# Substitutions in a minibinder against a Glossina phosphatase-domain protein

The target is a phosphotyrosine protein phosphatase I domain-containing protein from Glossina.

Target sequence: MKSMSILFVCLGNTCRSPMAEAIMRDLCDELELSWVIDSAGLRSWNVGRRPDERCLKILEENGLSTKHYGRMVNLDDFRNFDYIVCMDETNANELQAMSEMVGRKCKARIEQLTSYSHNDGEEMIKDPFFTRGLNGFRCAFNQISRCCRVFIKQVQHRENHGFSLPLGQN

Starting minibinder: MKTLESLIHDMKEIVREMKLLQKLIKNDNDDDKEFKKEVKKRYDRAKEAFIKNLKEYIELKKKQ

Folding the sequences together gives this model.
């Protein structure tokens, strides 16, 4: 049984990626997977800070919690994680540029979380920070949960058999 | 890994973020206090990060 290491990345590391980290850790606990789960951001201004209170509230509503403090992605993350999973195309472009600086020592697969979606119209996980109320955060939670469940199945199949399961055709 | 170019880039990104957040603070048609509190927190954090980057820029500039 191979242990995978997963780094979730969004811009600020306060809303989407800490939420994804908490969700994935809970799913891994439920499935008895000893995977390493962390999250990080692409911008500096939330380093050392707790996640957004609305993120924490939605996690609590779903029986989850986190001890995460914001941090930036660094070049060692590309050498140490099997997967770096981001929330939108802008995240992916920045991460790809960073991976090129690491070169052949980069072991991480860089993917958007919505690549693990059965819904072809699901192009990204929008930043809920700019929404009012909690609905934007609930939508992100539900979307991330669905994608994380598909992610686990795909990664387990890929690591056991060397190829991916079909998506969008069930 | 910090260079003068990277510090300038980061400061530009921070200013863009602060301008967006200021618009949200000024555009006040409702009473979503939690949203406003988070916006103000992020604005203050961005300001702190800008000052930090500016100090680093000045120090690195002195070493040239």
């Amino acid at each position: 049984m191979k242990s995978m290491s997963i780094l979730f990345v969004c811009l600020g590391n306060t809303c989407r990626s800490p939420m994804a980290e908490a969700i994935m850790r809970d799913l891994c606990d439920e499935l008895e997977l000893s995977w390493v789960i962390d999250s990080a951001g692409l911008r500096s201004w939330n380093v050392g800070r707790r996640p957004d209170e609305r993120c924490l509230k939605i996690l609590e509503e779903n029986g989850l919690s986190t001890k995460h403090y914001g941090r930036m992605v660094n070049l060692d993350d590309f050498r140490n994680f099997d997967y770096i999973v981001c929330m939108d195309e802008t995240n992916a472009n920045e991460l790809q540029a960073m991976s090129e600086m690491v070169g052949r020592k980069c072991k991480a697969r860089i993917e958007q979380l919505t690549s693990y979606s059965h819904n072809d119209g699901e192009e990204m996980i929008k930043d809920p920070f700019f929404t009012r109320g909690l609905n934007g955060f609930r939508c992100a939670f539900n979307q991330i949960s669905r994608c994380c469940r598909v992610f686990i199945k795909q990664v387990q199949h890929r690591e056991n058999h060397g190829f991916s399961l079909p998506l969008g055709q069930n | 890994m910090k260079t003068l170019e990277s510090l300038i880039h980061d400061m530009k990104e921070i200013v863009r973020e602060m301008k967006l957040l200021q618009k949200l603070i000024k555009n006040d048609n409702d009473d979503d206090k939690e949203f406003k509190k988070e916006v103000k927190k992020r604005y203050d954090r961005a300001k702190e990060a800008f000052i930090k980057n500016l100090k680093e820029y000045i120090e690195l500039k002195k070493k040239q």

All structures and binding outcomes here are computational estimates, and none has been measured.

## The target's Phe130 and Arg132, and the binder's N-terminus

Phe35, in the binder's second helix, packs against the target's Phe130 and Arg132. What does F35D do?

Prediction: Binding is much weaker than in the starting design, which remains the running best. No reliable binding arrangement emerges, probably because a small, charged side chain cannot replace the ring's nonpolar surface.

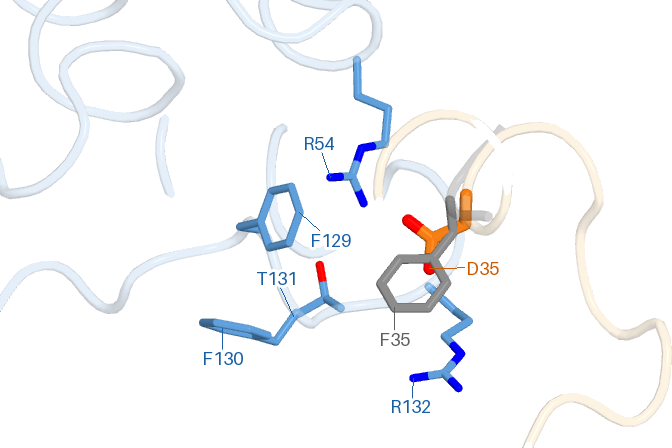
F35D overlaid on the earlier pose near the target's Phe130 and Arg132, with the old side chain gray, the new one orange and target residues blue. Only one of the repeated predictions is pictured each time, with dashes for its possible hydrogen bonds; the discussion ignores those that don't recur across predictions.

Can the uncharged serine of F35S stand in for the same ring against Phe130 and Arg132?

Prediction: The mutant binds more weakly and is set aside. Its placement is uncertain too, suggesting that losing the large hydrophobic side chain hurts even when no charge is added.

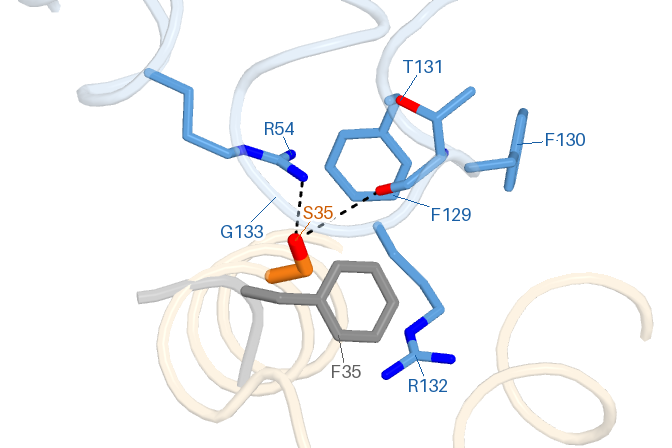
F35S near the target's Phe129, Phe130 and Arg132.

The binder's Met1 only grazes the target's Leu75. What follows from M1W?

Prediction: Binding is about the same, and the substitution is not kept. Trp1 rests against Leu75, while the binder's Ala46 loses contact with the target's Trp45. The new contact may be too peripheral to matter.

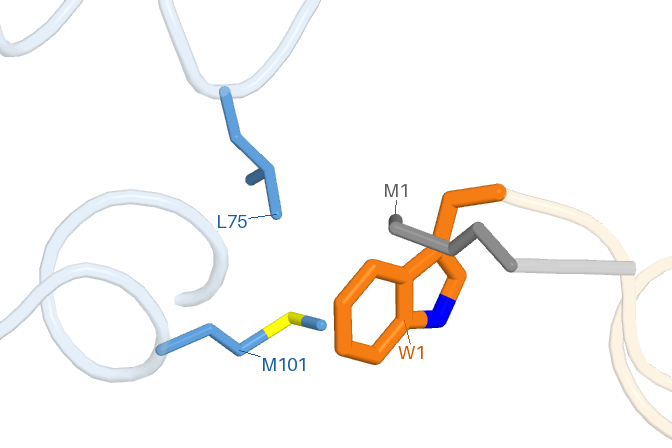
M1W with the target's Leu75 and Met101.

Asp30, in the loop between the binder's helices, forms a salt bridge with the target's Arg132. How does D30Q fare?

Prediction: It diminishes binding and is dropped. The mutant has no dependable pose. Glutamine is polar but neutral, so the lost charge pairing is a likely cause.

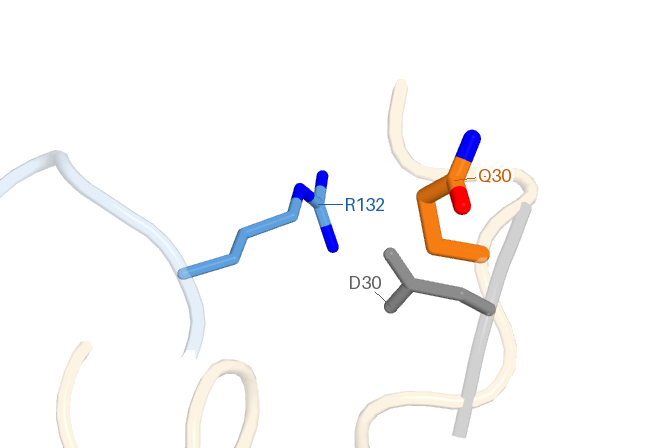
D30Q beside the target's Arg132.

## Along the binder's second helix

The binder's Asp44 makes no lasting contact with the target. Does D44S matter?

Prediction: The mutant binds more tightly and becomes the running best. Ser44 has no steady partner either, but the binder's Arg42 now lies against the target's Trp45, and the binder's Glu34 no longer sits close to the target's like-charged Glu53. The effect seems indirect, and the contacts do not establish its cause.

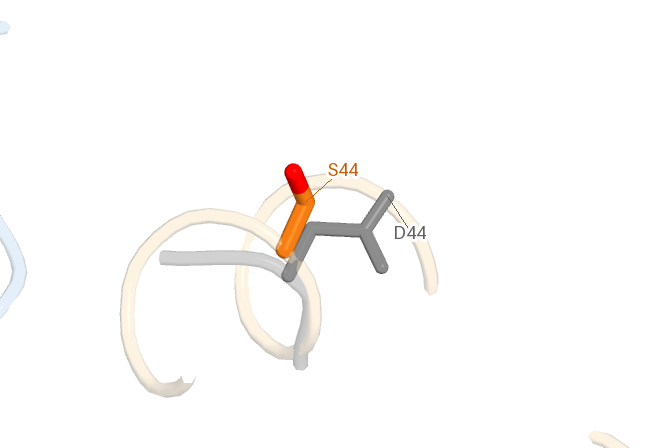
D44S, with no target residue near enough to be drawn.

The binder's Val39 sits against the target's Phe129. What happens when V39L lengthens it?

Prediction: The effect is strongly negative, so valine stays. The complex cannot be modelled with confidence. Both residues are hydrophobic, which points to shape: leucine may crowd a space that valine fits.

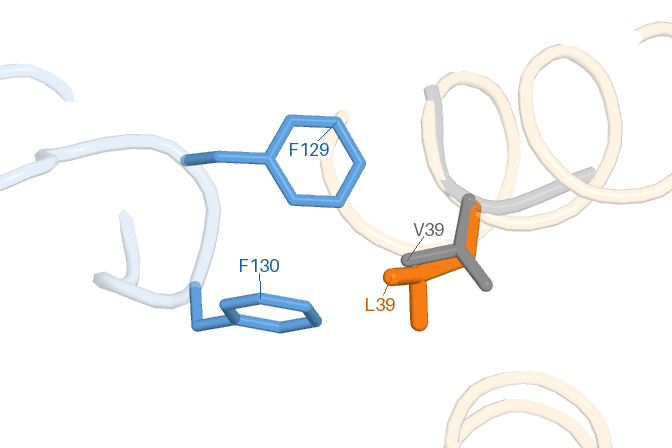
V39L with the target's Phe129 and Phe130.

How does F35T, which brings in a branched side chain, compare with the binder's Phe35 against the target's Phe130 and Arg132?

Prediction: It is a far poorer binder and is not adopted. No convincing pose is found. Like aspartate and serine, threonine is probably too small and polar to cover this surface.

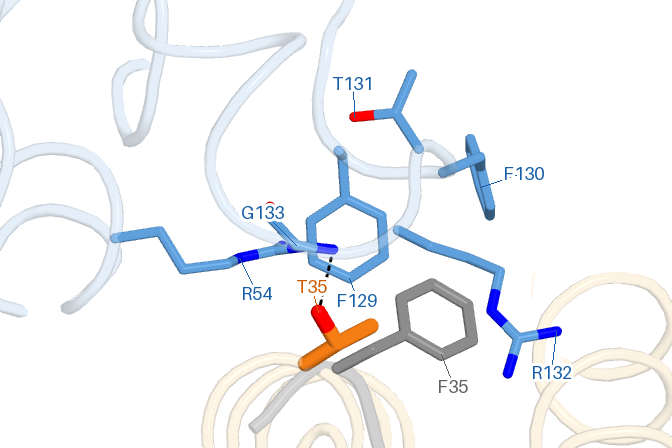
F35T near the target's Phe129, Phe130 and Arg132.

The binder's Glu38 packs against the target's Asp52, Glu53 and Arg54 and hydrogen-bonds to the backbone of Glu53, with its charge close to that of Asp52. What does the charge reversal E38K do?

Prediction: Binding is much weaker, and Glu38 stays. The mutant's position on the target is unresolved. Lysine might seem to suit acidic neighbours, but it cannot accept a backbone hydrogen bond as glutamate can, and it may be repelled by Arg54.

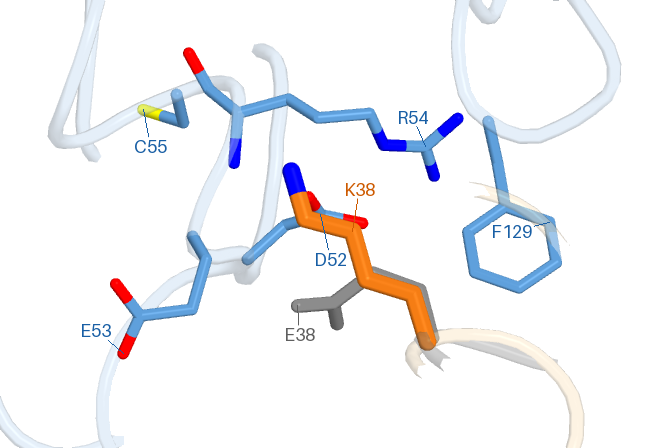
E38K overlaid on the earlier pose near the target's Asp52, Glu53 and Arg54.

The binder's Glu34 lies against the target's Arg54. What is the effect of making it nonpolar with E34L?

Prediction: The substitution boosts binding, making D44S+E34L the running best. Leu34 contacts the target's Glu53, Arg54 and Lys57, and the binder's Lys37 gains a salt bridge with Glu53. These gains apparently outweigh the binder's Glu38 nearing Glu53 and its Arg42 leaving the target's Trp45. Long charged side chains have nonpolar stems, which plausibly give leucine a surface to rest on.

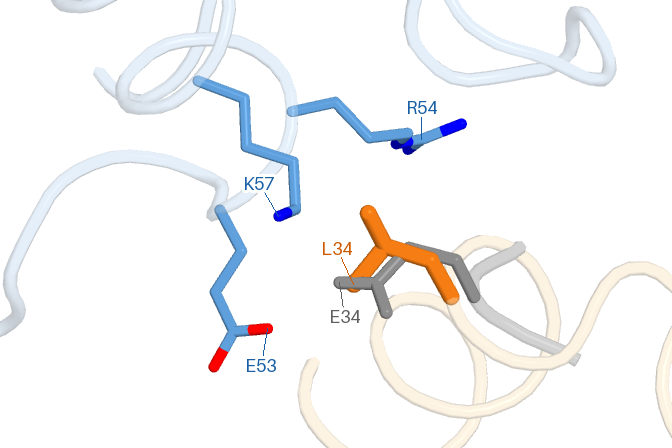
E34L with the target's Glu53, Arg54 and Lys57.

The binder's Glu38, still hydrogen-bonded to the target's backbone, now sits near the negative charges of both Asp52 and Glu53. How does E38R fare?

Prediction: The mutant binds far more weakly and is discarded. As with lysine, there is no trustworthy pose. Glutamate's backbone hydrogen bond and fit beside the target's Arg54 seem to count for more than the nearby like charges.

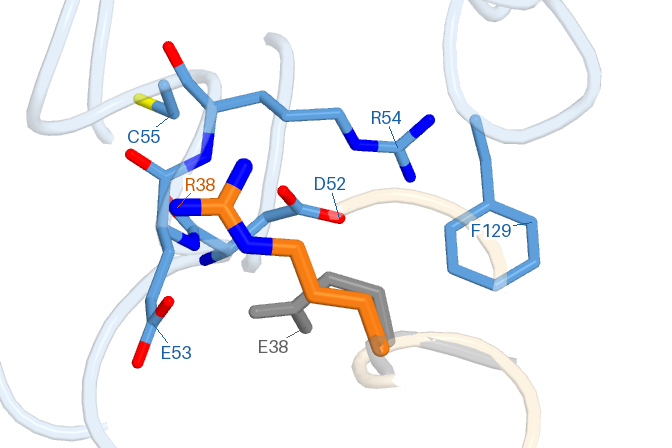
E38R overlaid on the earlier pose near the target's Asp52, Glu53 and Arg54.

## The binder's connecting loop and the helix that follows

The binder's loop residue Asp32 touches the target's Arg132 and hydrogen-bonds to the backbone of Gly133. What does D32W bring?

Prediction: The effect is strongly negative, and Asp32 is retained. Trp32 lies against the target's Arg132, Gly133 and Leu134, but the hydrogen bond is gone. Broader contact apparently cannot replace a small, well-placed polar group.

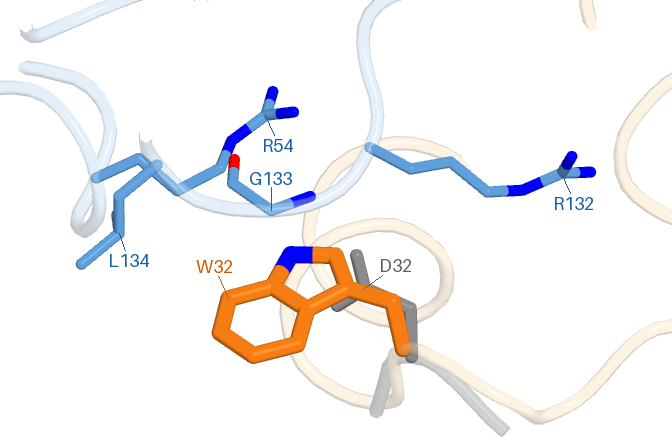
D32W with the target's Arg132, Gly133 and Leu134.

The binder's Glu48 forms a salt bridge with the target's Arg49. What does E48K change?

Prediction: Binding is essentially unchanged, and the running best stands. Lys48 puts a positive charge near Arg49, while the binder's Arg42 regains the target's Trp45. The salt bridge may be worth little, or the regained contact may offset its loss.

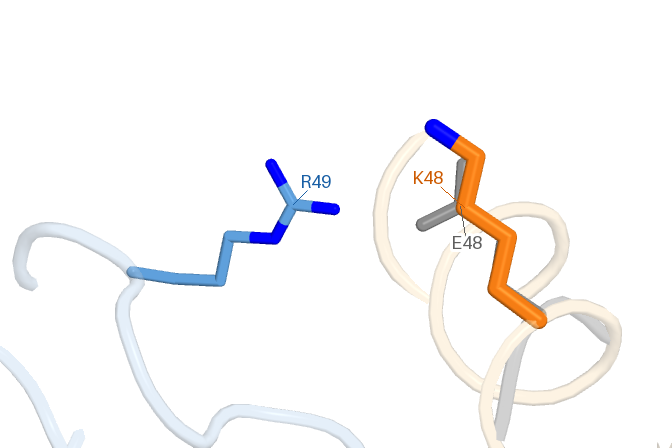
E48K beside the target's Arg49.

The binder's Leu34 rests on the target's Glu53, Arg54 and Lys57. How does the larger side chain of L34W do there?

Prediction: It greatly diminishes binding, so leucine stays. The mutant cannot be placed reliably. A bulky, rigid indole probably does not fit where leucine does.

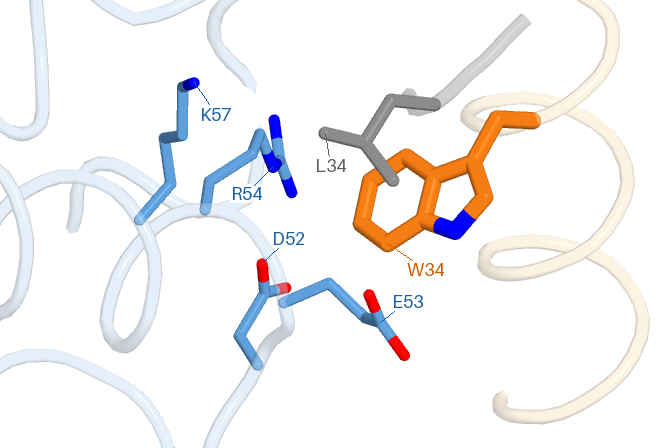
L34W with the target's Asp52, Glu53, Arg54 and Lys57.

What happens when D30R replaces the binder's Asp30, a salt-bridge partner of the target's Arg132?

Prediction: The mutant is a poorer binder and is left behind. Arg30 hydrogen-bonds to the backbone of the target's Phe130 and touches Arg132, but brings like charges together. The binder's Asp32 and Phe35 lose contact with Arg132, and its Glu38 with the target's Arg54. Together with D30Q, this suggests that position 30 needs its negative charge.

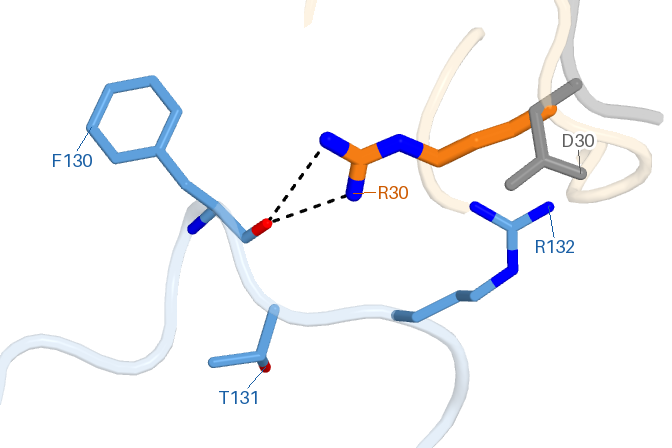
D30R with the target's Phe130, Thr131 and Arg132.

Asn53, in the binder's second helix, has no consistent partner on the target. Does N53Q make a difference?

Prediction: Binding stays about level, and the substitution is not carried forward. Gln53 just brushes the target's Ser44, and the binder's Arg42 meets the target's Trp45. The new side chain probably reaches too little surface to contribute.

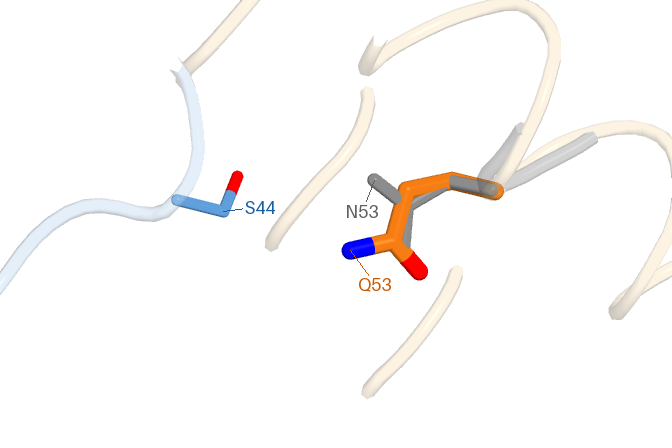
N53Q near the target's Ser44.

In the running best, the binder's loop residue Asp28 also forms a salt bridge with the target's Arg132. What does D28Q do?

Prediction: The effect is roughly neutral, and Asp28 stays. Gln28 has no steady target contact, while the binder's Arg45 gains contact with the target's Trp45. This bridge may be dispensable because the binder's Asp30 already pairs with Arg132.

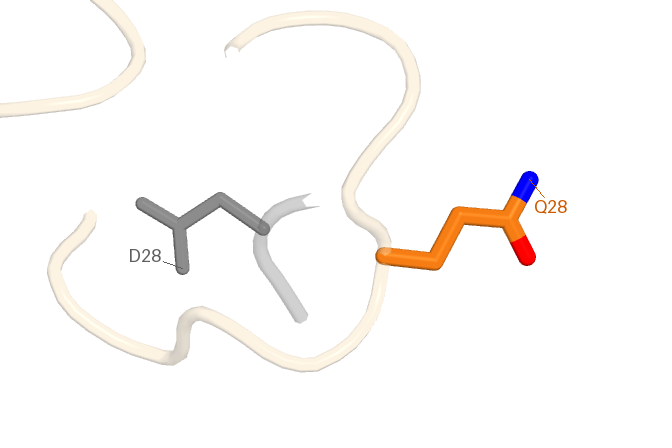
D28Q with the old binder overlaid on the new pose and no target residue near enough to be drawn.

## Facing the target's Arg49 and Phe130

The binder's Arg45 hydrogen-bonds to the target's Asn46 and lies against its Arg49, positive charge beside positive charge. How does R45N fare?

Prediction: Binding is stronger, and D44S+E34L+R45N becomes the running best. Asn45 gives up the bond to Asn46 but touches and hydrogen-bonds to Arg49. The binder's Glu13 also packs against the target's Arg43, and its Arg42 against the target's Trp45. Exchanging repulsion for a hydrogen bond is the likely benefit.

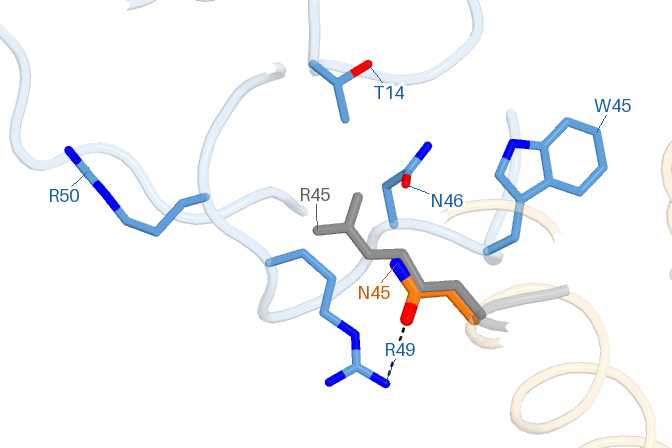
R45N with the target's Trp45, Asn46 and Arg49.

The binder's Phe35 still packs against the target's Phe130 and Arg132. What comes of F35L?

Prediction: The mutant binds about as tightly, and the running best keeps Phe35. Leu35 holds the same contacts, while the binder's Asp31 gains a salt bridge with Arg132 and its Glu38 touches the target's Phe129. Set beside aspartate, serine and threonine, leucine suggests that hydrophobic bulk matters here more than an aromatic ring.

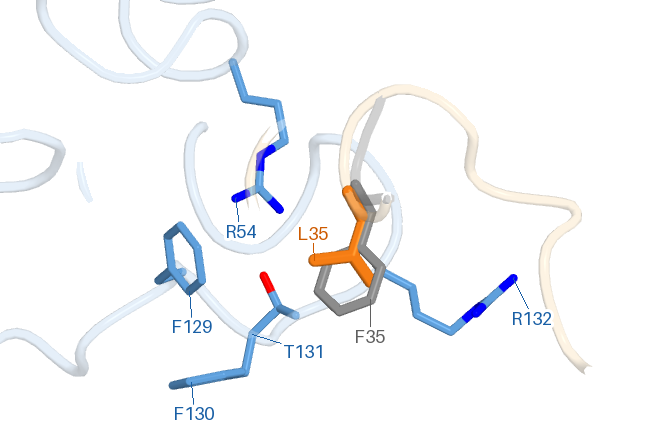
F35L with the target's Phe129, Phe130 and Arg132.

## What this target wants

The best design overall carries E34L+D44S+R45N. It is predicted to bind much more tightly than the starting design, with a confidently modelled interface.

Final minibinder: MKTLESLIHDMKEIVREMKLLQKLIKNDNDDDKLFKKEVKKRYSNAKEAFIKNLKEYIELKKKQ

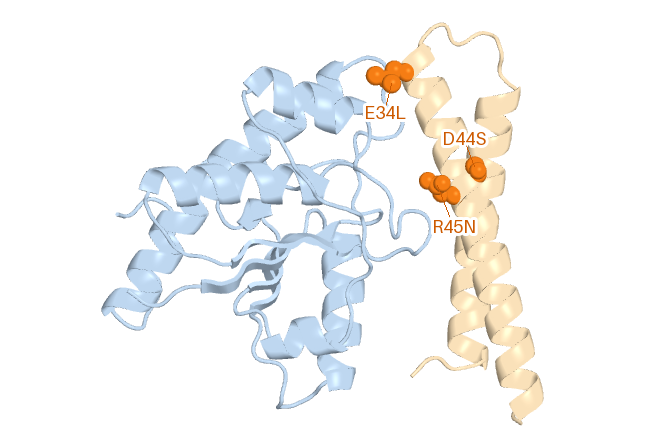
The final complex, with the target pale blue, the binder pale orange and the side chains that differ from the start as orange spheres.

The predictions favor close-fitting hydrophobic side chains against the target's Phe129 and Phe130: phenylalanine or leucine at binder position 35, and valine at 39. The binder's Leu20, Leu21 and Leu24 complete this patch, while its Ile14, Glu17, Arg42 and Ala49 surround the target's Trp45 and its Glu13 pairs with the target's Arg43. These supporting positions were not varied.

Against the target's Asp52 to Lys57 stretch, the predictions favor leucine at binder position 34 and glutamate at 38. Near the target's Arg132 and Gly133, they favor aspartates at binder positions 30 and 32, one for its salt bridge and the other for its backbone hydrogen bond. Neutral asparagine is preferred to arginine at binder position 45, opposite the target's Arg49, and serine helps at 44 for unclear reasons. The substitutions tried at binder positions 1, 28, 48 and 53 make little predicted difference.

They disfavor small polar residues at binder position 35, leucine at 39, tryptophan at 32 or 34, a positive charge at 38, and loss of the negative charge at 30.